The target was a lipocalin-like domain-containing protein from Flavobacterium.

Target sequence: MSCSESDDNSSGSNSQLVNEVKTLMASGNWRVSNYFDDVNETSNYQNFVFRFNPAVNSVSVTGGNITASGTFSVVDSASNDDSISLDADFNLNFSLPAPASLIELSDDWDILSYNNNEVNLIDVSGGNGGTDLLTFTRIP

Starting antibody Fv, numbered sequentially along each chain: VH: EVQLEESGGGLVTPGGSLRLSCAASGYTPSDPFLSWVRQTPEKRLEWVAFIIAGMNFTSYPDTVKGRFTISRDDAKNTLYLQMSSLQSEDTAMYYCTRGRSISFQYWGRGTTLTVSS VL: QAVVTQESALTTSPGETVTLTCRSSTGAITDGHYPNWVQEKPDHLFTGLIGAKNNRFAGVPVRFSGSLIGGKAALTITGAQTEDEAIYFCALAKLRIWVFGGGTKLTVL

All structures and binding outcomes described here were computed, and none was measured.

## Mutant 1

Two heavy-chain replacements, I to F at position 52 and R to K at position 100, were together expected to enhance affinity. I52 had packed only against target L133, whereas F52 also reached I84, L112 and I122, a hydrophobic patch suited to a broad aromatic ring. K100 kept the salt bridge to target D38 and added a backbone hydrogen bond with target T131. Either replacement could have supplied the gain, and both were carried forward.

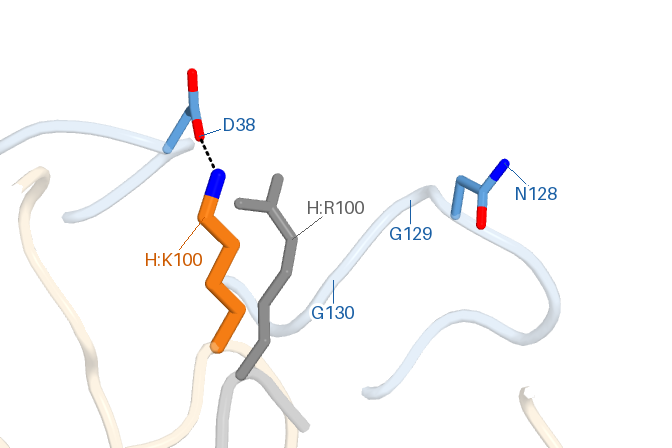
Heavy-chain R to K at position 100, with the old side chain gray, the new one orange, and target D38, N128, G129 and G130 blue. Each close-up shows one of several predicted models, with close polar atoms joined by dashes; the text follows the consensus of the predictions, so the two can differ.

## Mutant 2

With F to P at position 50 and I to F at position 102, both in the heavy chain, predicted affinity fell. P50 lost a marginal contact with target I84, while F102 kept the packing against target I84, I122 and V124 and bonded through its backbone to T131. The light chain gained contacts with target D81 but lost hydrogen bonds to D82 and S83, and heavy-chain F52 left target I84. The pair may have disturbed the fit around this target loop, and it was dropped.

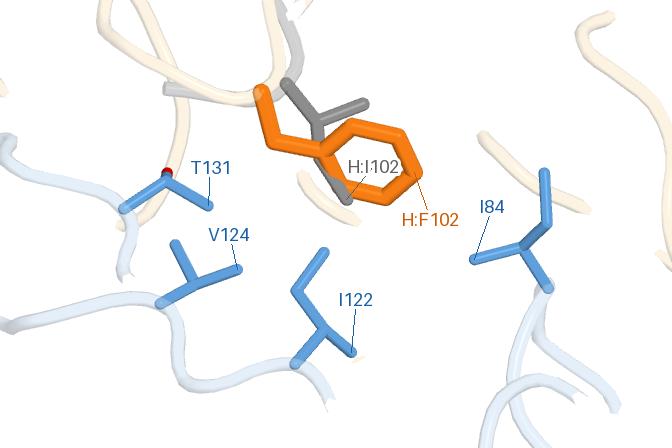
Heavy-chain I to F at position 102, with target I84, I122, V124 and T131.

## Mutant 3

S to G at heavy-chain position 30 was predicted to be very harmful. In the best design so far, S30 only grazed target F36 and D38. The mutant could not be placed reliably on the target, so its contacts offered no explanation, and it was set aside.

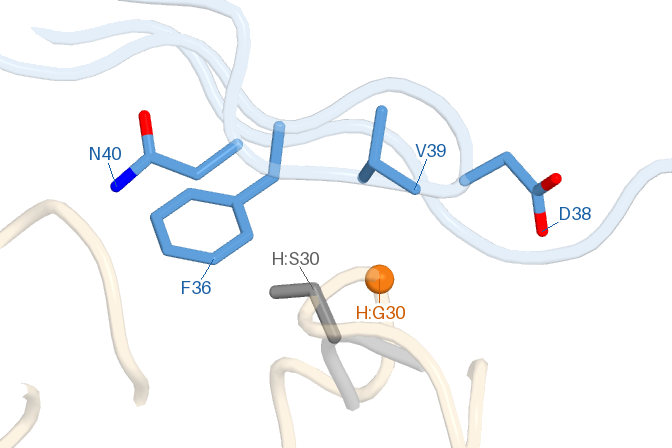
Heavy-chain S to G at position 30, laid onto the earlier design's pose near target F36, D38, V39 and N40.

## Mutant 4

This mutant combined heavy-chain S to G at position 30 and P to I at position 32 with light-chain A to S at position 52 and L to G at position 95. Predicted affinity rose. Heavy-chain G30 formed a backbone hydrogen bond with target D38, and I32 added target F36 to proline's contacts with T131 and L133. Both light-chain positions stayed in marginal contact, and heavy-chain I102 lost its packing against target V124.

The glycine that had fared badly alone was thus acceptable in company, perhaps because removing the nearby proline let the loop settle differently. All four replacements were carried forward, with their separate contributions unknown.

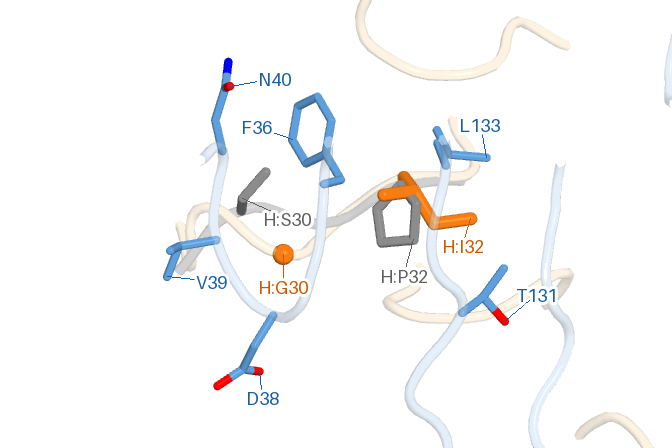
Heavy-chain P to I at position 32 and S to G at position 30, with target F36, D38, T131 and L133.

## Mutant 5

K to N at light-chain position 53 was predicted to be harmless, though no improvement. Lysine had rested against target G126, and the shorter asparagine made no consistent contact, suggesting that this packing mattered little. K53 stayed.

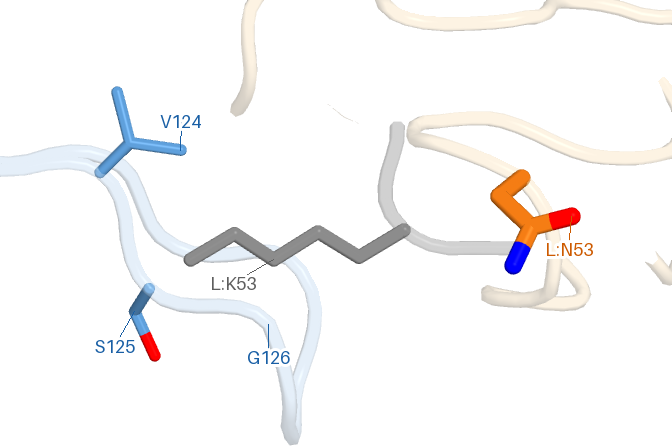
Light-chain K to N at position 53, with target V124, S125 and G126.

## Mutant 6

Heavy-chain F to I at position 52, A to L at position 53 and N to S at position 56 came with light-chain S to N at position 52. The predicted effect was strongly negative. In the heavy chain, I52 retained only L133 of the target's hydrophobic patch, and L53 lost alanine's backbone hydrogen bond to target N34 and its packing against F36. A new hydrogen bond from heavy-chain S56 to target E118 apparently could not compensate, and light-chain N52 remained peripheral. None was kept.

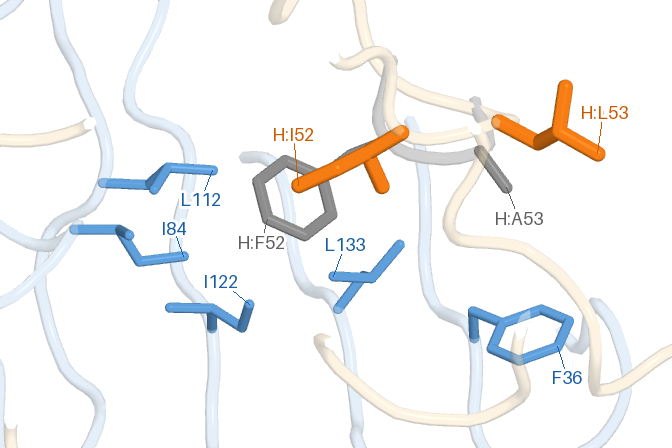
Heavy-chain F to I at position 52 and A to L at position 53, with target F36, I84, L112, I122 and L133.

## Mutant 7

R to G at light-chain position 96 was expected to reduce affinity. Glycine preserved the backbone hydrogen bond with target S83, but arginine had also packed against target I84 and bonded to the backbones of I84 and L112. Its long side chain probably tied the target's loop and strand to the antibody in a way that new contacts from other residues could not replace. R96 stayed.

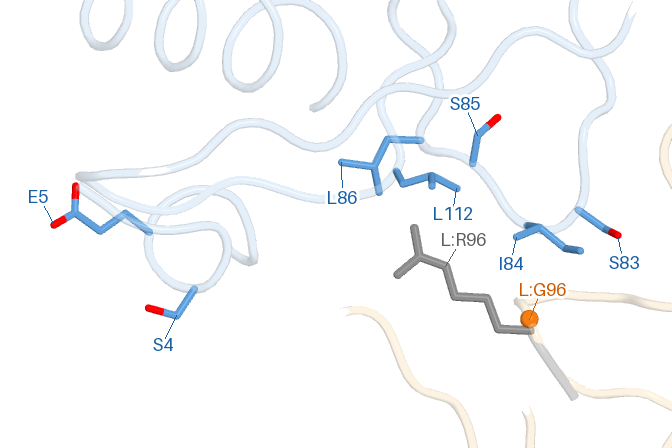
Light-chain R to G at position 96, with target S83, I84, S85, L86 and L112.

## Mutant 8

Pairing F to I at heavy-chain position 52 with K to S at light-chain position 94 lowered predicted affinity. I52 again gave up target I84, L112 and I122, and heavy-chain A53, although unchanged, lost its hold on target N34 and F36. Light-chain position 94 had little contact before or after, making the missing ring the likelier cause. The pair was discarded.

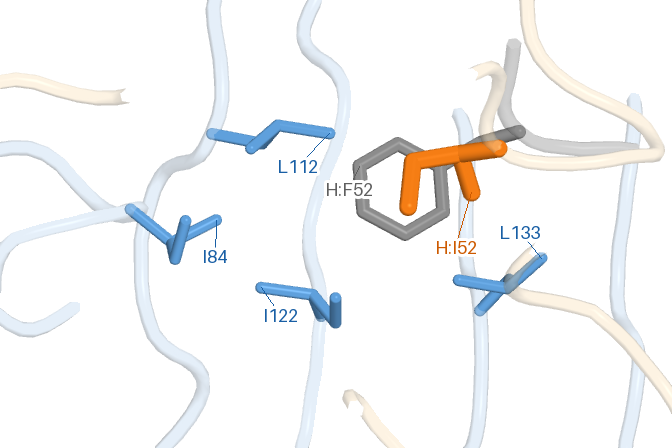
Heavy-chain F to I at position 52, with target I84, L112, I122 and L133.

## Mutant 9

The replacements were heavy-chain F to Y at position 52, M to P at position 55 and S to G at position 101, plus light-chain T to I at position 30. Predicted affinity fell sharply, and no dependable model of the complex emerged. Previously, heavy-chain F52 had covered the hydrophobic patch, M55 had packed against target L112, N120 and L133, and S101 had brushed target T131. Light-chain T30 had hydrogen-bonded to target D81. A hydroxyl facing a nonpolar surface or a proline constraining the loop could each be costly, but no cause was isolated. None was kept.

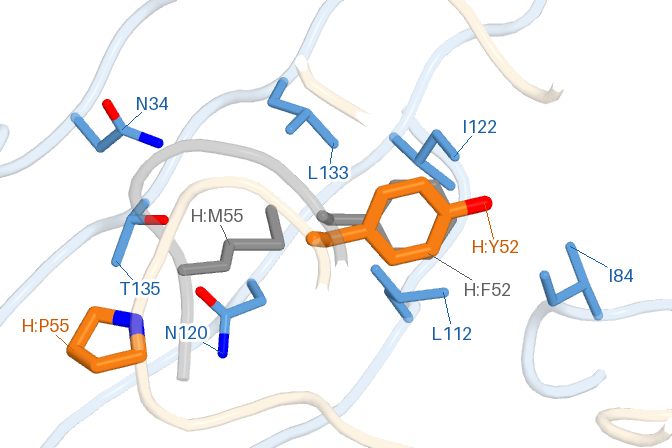
Heavy-chain F to Y at position 52 and M to P at position 55, with target I84, L112, N120, I122 and L133.

## Mutant 10

F to L at light-chain position 57 was predicted to be helpful. Neither residue made a consistent target contact, so the effect was presumably indirect. Elsewhere, heavy-chain P29 gained a backbone hydrogen bond with target N40, heavy-chain N56 bonded to target E118, and light-chain K53 packed against target V124, while heavy-chain I102 lost target I122. The contacts did not reveal how leucine produced these shifts. It became part of the best design so far.

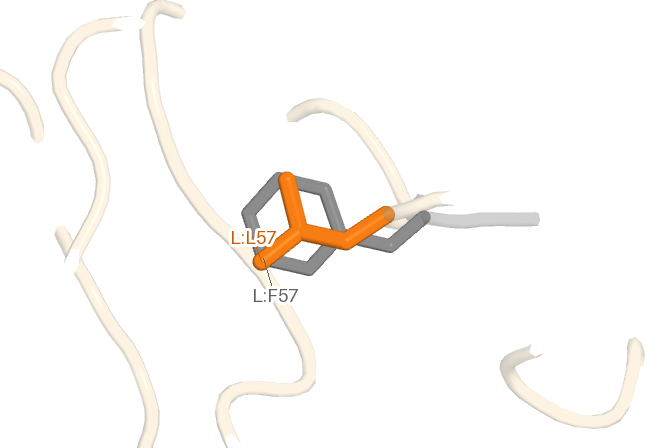
Light-chain F to L at position 57, with no target residue close enough to be drawn.

## Mutant 11

Heavy-chain F to Y at position 52, M to T at position 55 and S to P at position 101, together with light-chain Y to G at position 34, were expected to reduce affinity greatly. The mutant's placement was too uncertain for new contacts to be read. It altered the heavy-chain residues covering target L112 and L133, put proline near target G129 and T131, and removed a light-chain ring that had lain against target D82, I84 and V124. Disturbing both packing regions may have been too much, and the mutant was dropped.

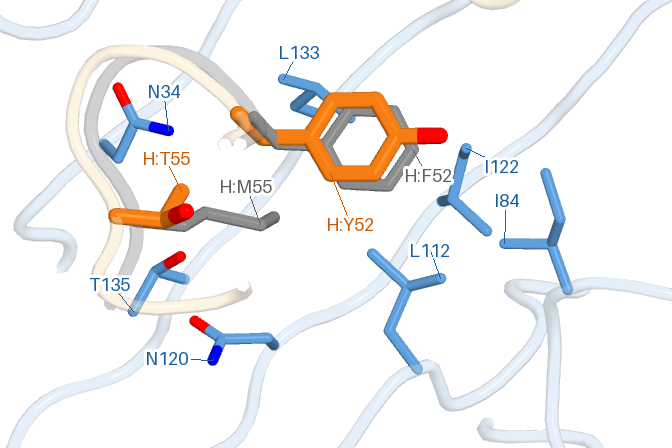
Heavy-chain M to T at position 55 and F to Y at position 52, laid onto the earlier design's pose near target I84, L112, N120, I122 and L133.

## Mutant 12

For F to L at heavy-chain position 57 with G to S at light-chain position 32, the predicted effect was strongly negative. Heavy-chain L57 kept target L112 but lost S113, and its neighbour N56 lost the bond to target E118. Light-chain S32 preserved glycine's backbone bonds with target S83, and some contacts were gained elsewhere. These modest changes did not explain so large a fall. Neither replacement was kept.

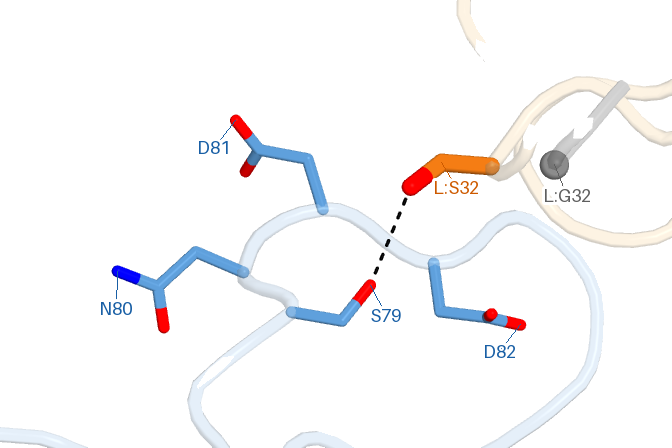
Light-chain G to S at position 32, with target S79, N80, D81 and D82.

## Mutant 13

Heavy-chain P to S at position 29, F to I at position 52 and G to S at position 99 were combined with light-chain A to N at position 93. The set was predicted to be very harmful. In the heavy chain, S29 lost proline's contacts with target V39 and N40, I52 reached only target L133, and A53 again let go of target N34 and F36. Position 99 stayed out of contact. Light-chain N93 added a hydrogen bond to target S83 and packing against I84, apparently too little to offset the losses, and the set was discarded.

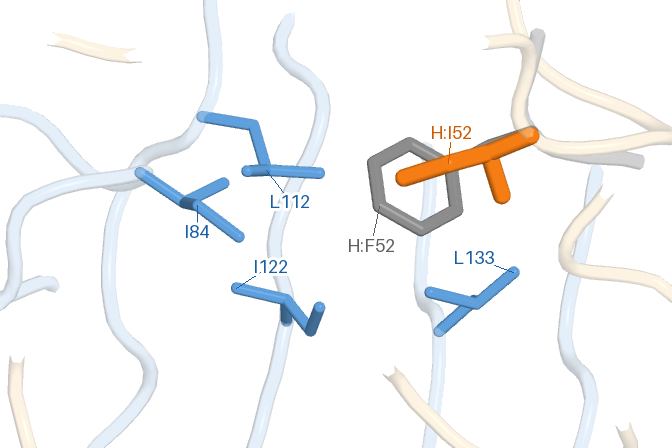
Heavy-chain F to I at position 52, with target I84, L112, I122 and L133.

## Mutant 14

Light-chain H to N at position 33 and Y to F at position 34 left predicted affinity about the same. Position 33 remained peripheral. F34 lost tyrosine's hydrogen bond and packing with target D82 but still lay against I84 and V124. Light-chain G32 and A93 lost their bonds to target S83, while light-chain G95 gained one with target D82. Some rearrangement of these polar contacts therefore seemed tolerable, but the best design so far was unchanged.

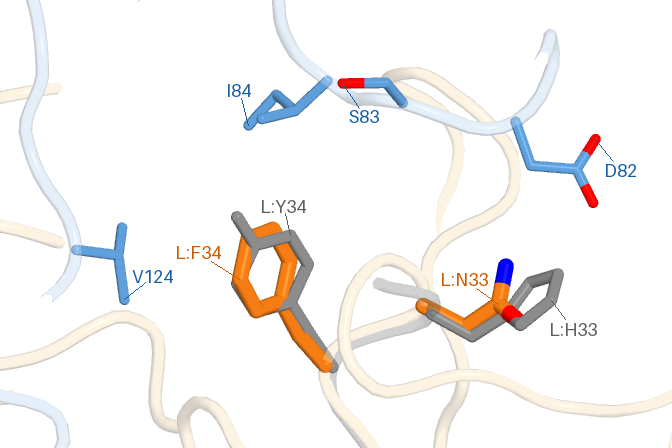
Light-chain Y to F at position 34 and H to N at position 33, with target D82, S83, I84 and V124.

## Mutant 15

After I to M at heavy-chain position 32, predicted affinity fell. Both side chains packed against target F36, T131 and L133, but heavy-chain P29 lost its backbone bond with target N40. The branched isoleucine may have fitted more firmly than the flexible methionine, and I32 stayed.

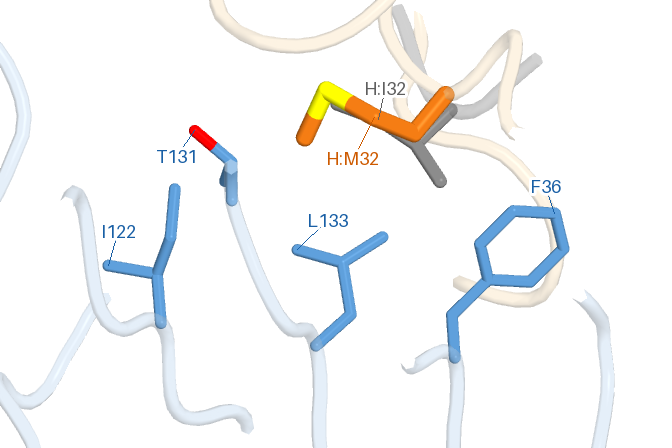
Heavy-chain I to M at position 32, with target F36, I122, T131 and L133.

## Mutant 16

Y to S at light-chain position 34 was predicted to be harmful. Serine lost tyrosine's contacts with target D82, I84 and V124. Light-chain G32 and A93 lost their bonds to target S83, although light-chain H33 and K94 picked up target D82. Mutant 14 had shed the same S83 bonds without a clear penalty, which pointed to ring packing as the more important loss. Y34 stayed.

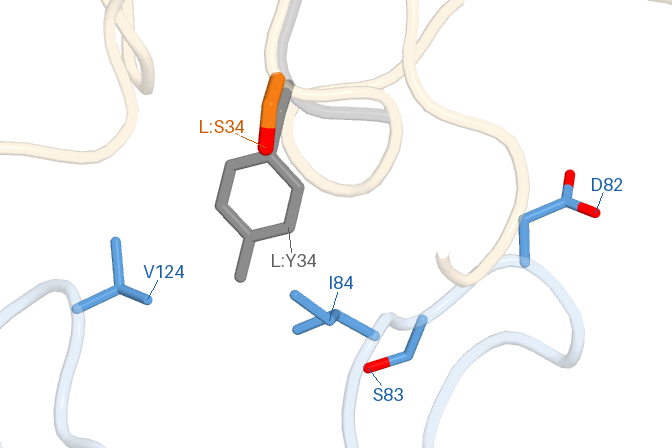
Light-chain Y to S at position 34, with target D82, S83, I84 and V124.

## Mutant 17

The predicted effect of K to N at light-chain position 94 was about neutral. Both residues only skimmed target S83. Heavy-chain P29 again lost its bond with target N40, suggesting that this loss alone did not explain mutant 15. The replacement was not adopted.

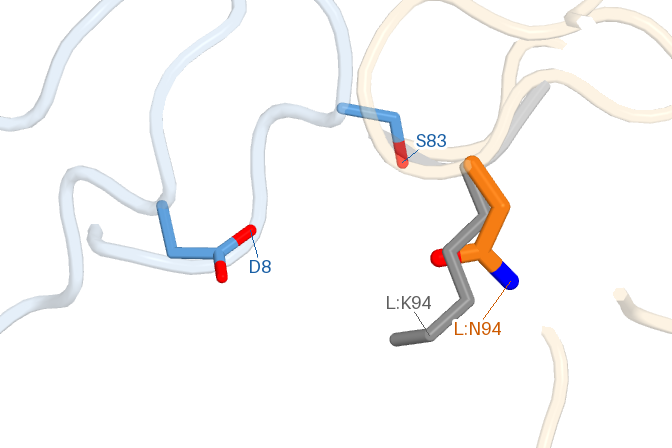
Light-chain K to N at position 94, with target D8 and S83.

## The final design

Mutant 10 was the best overall, with a confidently modelled interface and predicted affinity far above that of the start. Its heavy chain carried S to G at position 30, P to I at position 32, I to F at position 52 and R to K at position 100. Its light chain carried A to S at position 52, F to L at position 57 and L to G at position 95.

Final sequence: VH: EVQLEESGGGLVTPGGSLRLSCAASGYTPGDIFLSWVRQTPEKRLEWVAFIFAGMNFTSYPDTVKGRFTISRDDAKNTLYLQMSSLQSEDTAMYYCTRGKSISFQYWGRGTTLTVSS VL: QAVVTQESALTTSPGETVTLTCRSSTGAITDGHYPNWVQEKPDHLFTGLIGSKNNRLAGVPVRFSGSLIGGKAALTITGAQTEDEAIYFCALAKGRIWVFGGGTKLTVL

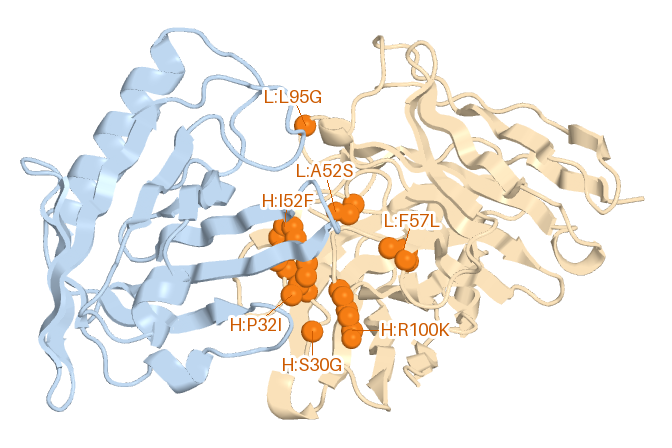
The whole final complex, with the target pale blue, the binder pale orange and the side chains that differ from the start as orange spheres.

The predictions favored broad hydrophobic coverage of target I84, L112, I122 and L133. In the heavy chain, that meant phenylalanine at position 52, flanked by M55 and F57, with isoleucine at position 32 and a small A53 against target F36. Most of these preferences were inferred from combined replacements. In the light chain, the predictions favored an aromatic ring at position 34 against target I84 and V124, arginine at position 96 to reach the target's backbone, and leucine at position 57, outside the interface. Light-chain positions 53 and 94 tolerated asparagine.

The predictions argued against stripping down light-chain Y34 or R96, putting methionine at heavy-chain position 32, or introducing heavy-chain G30 alone. Every combination that replaced heavy-chain F52 with isoleucine or tyrosine also lowered predicted affinity, even when new hydrogen bonds formed elsewhere.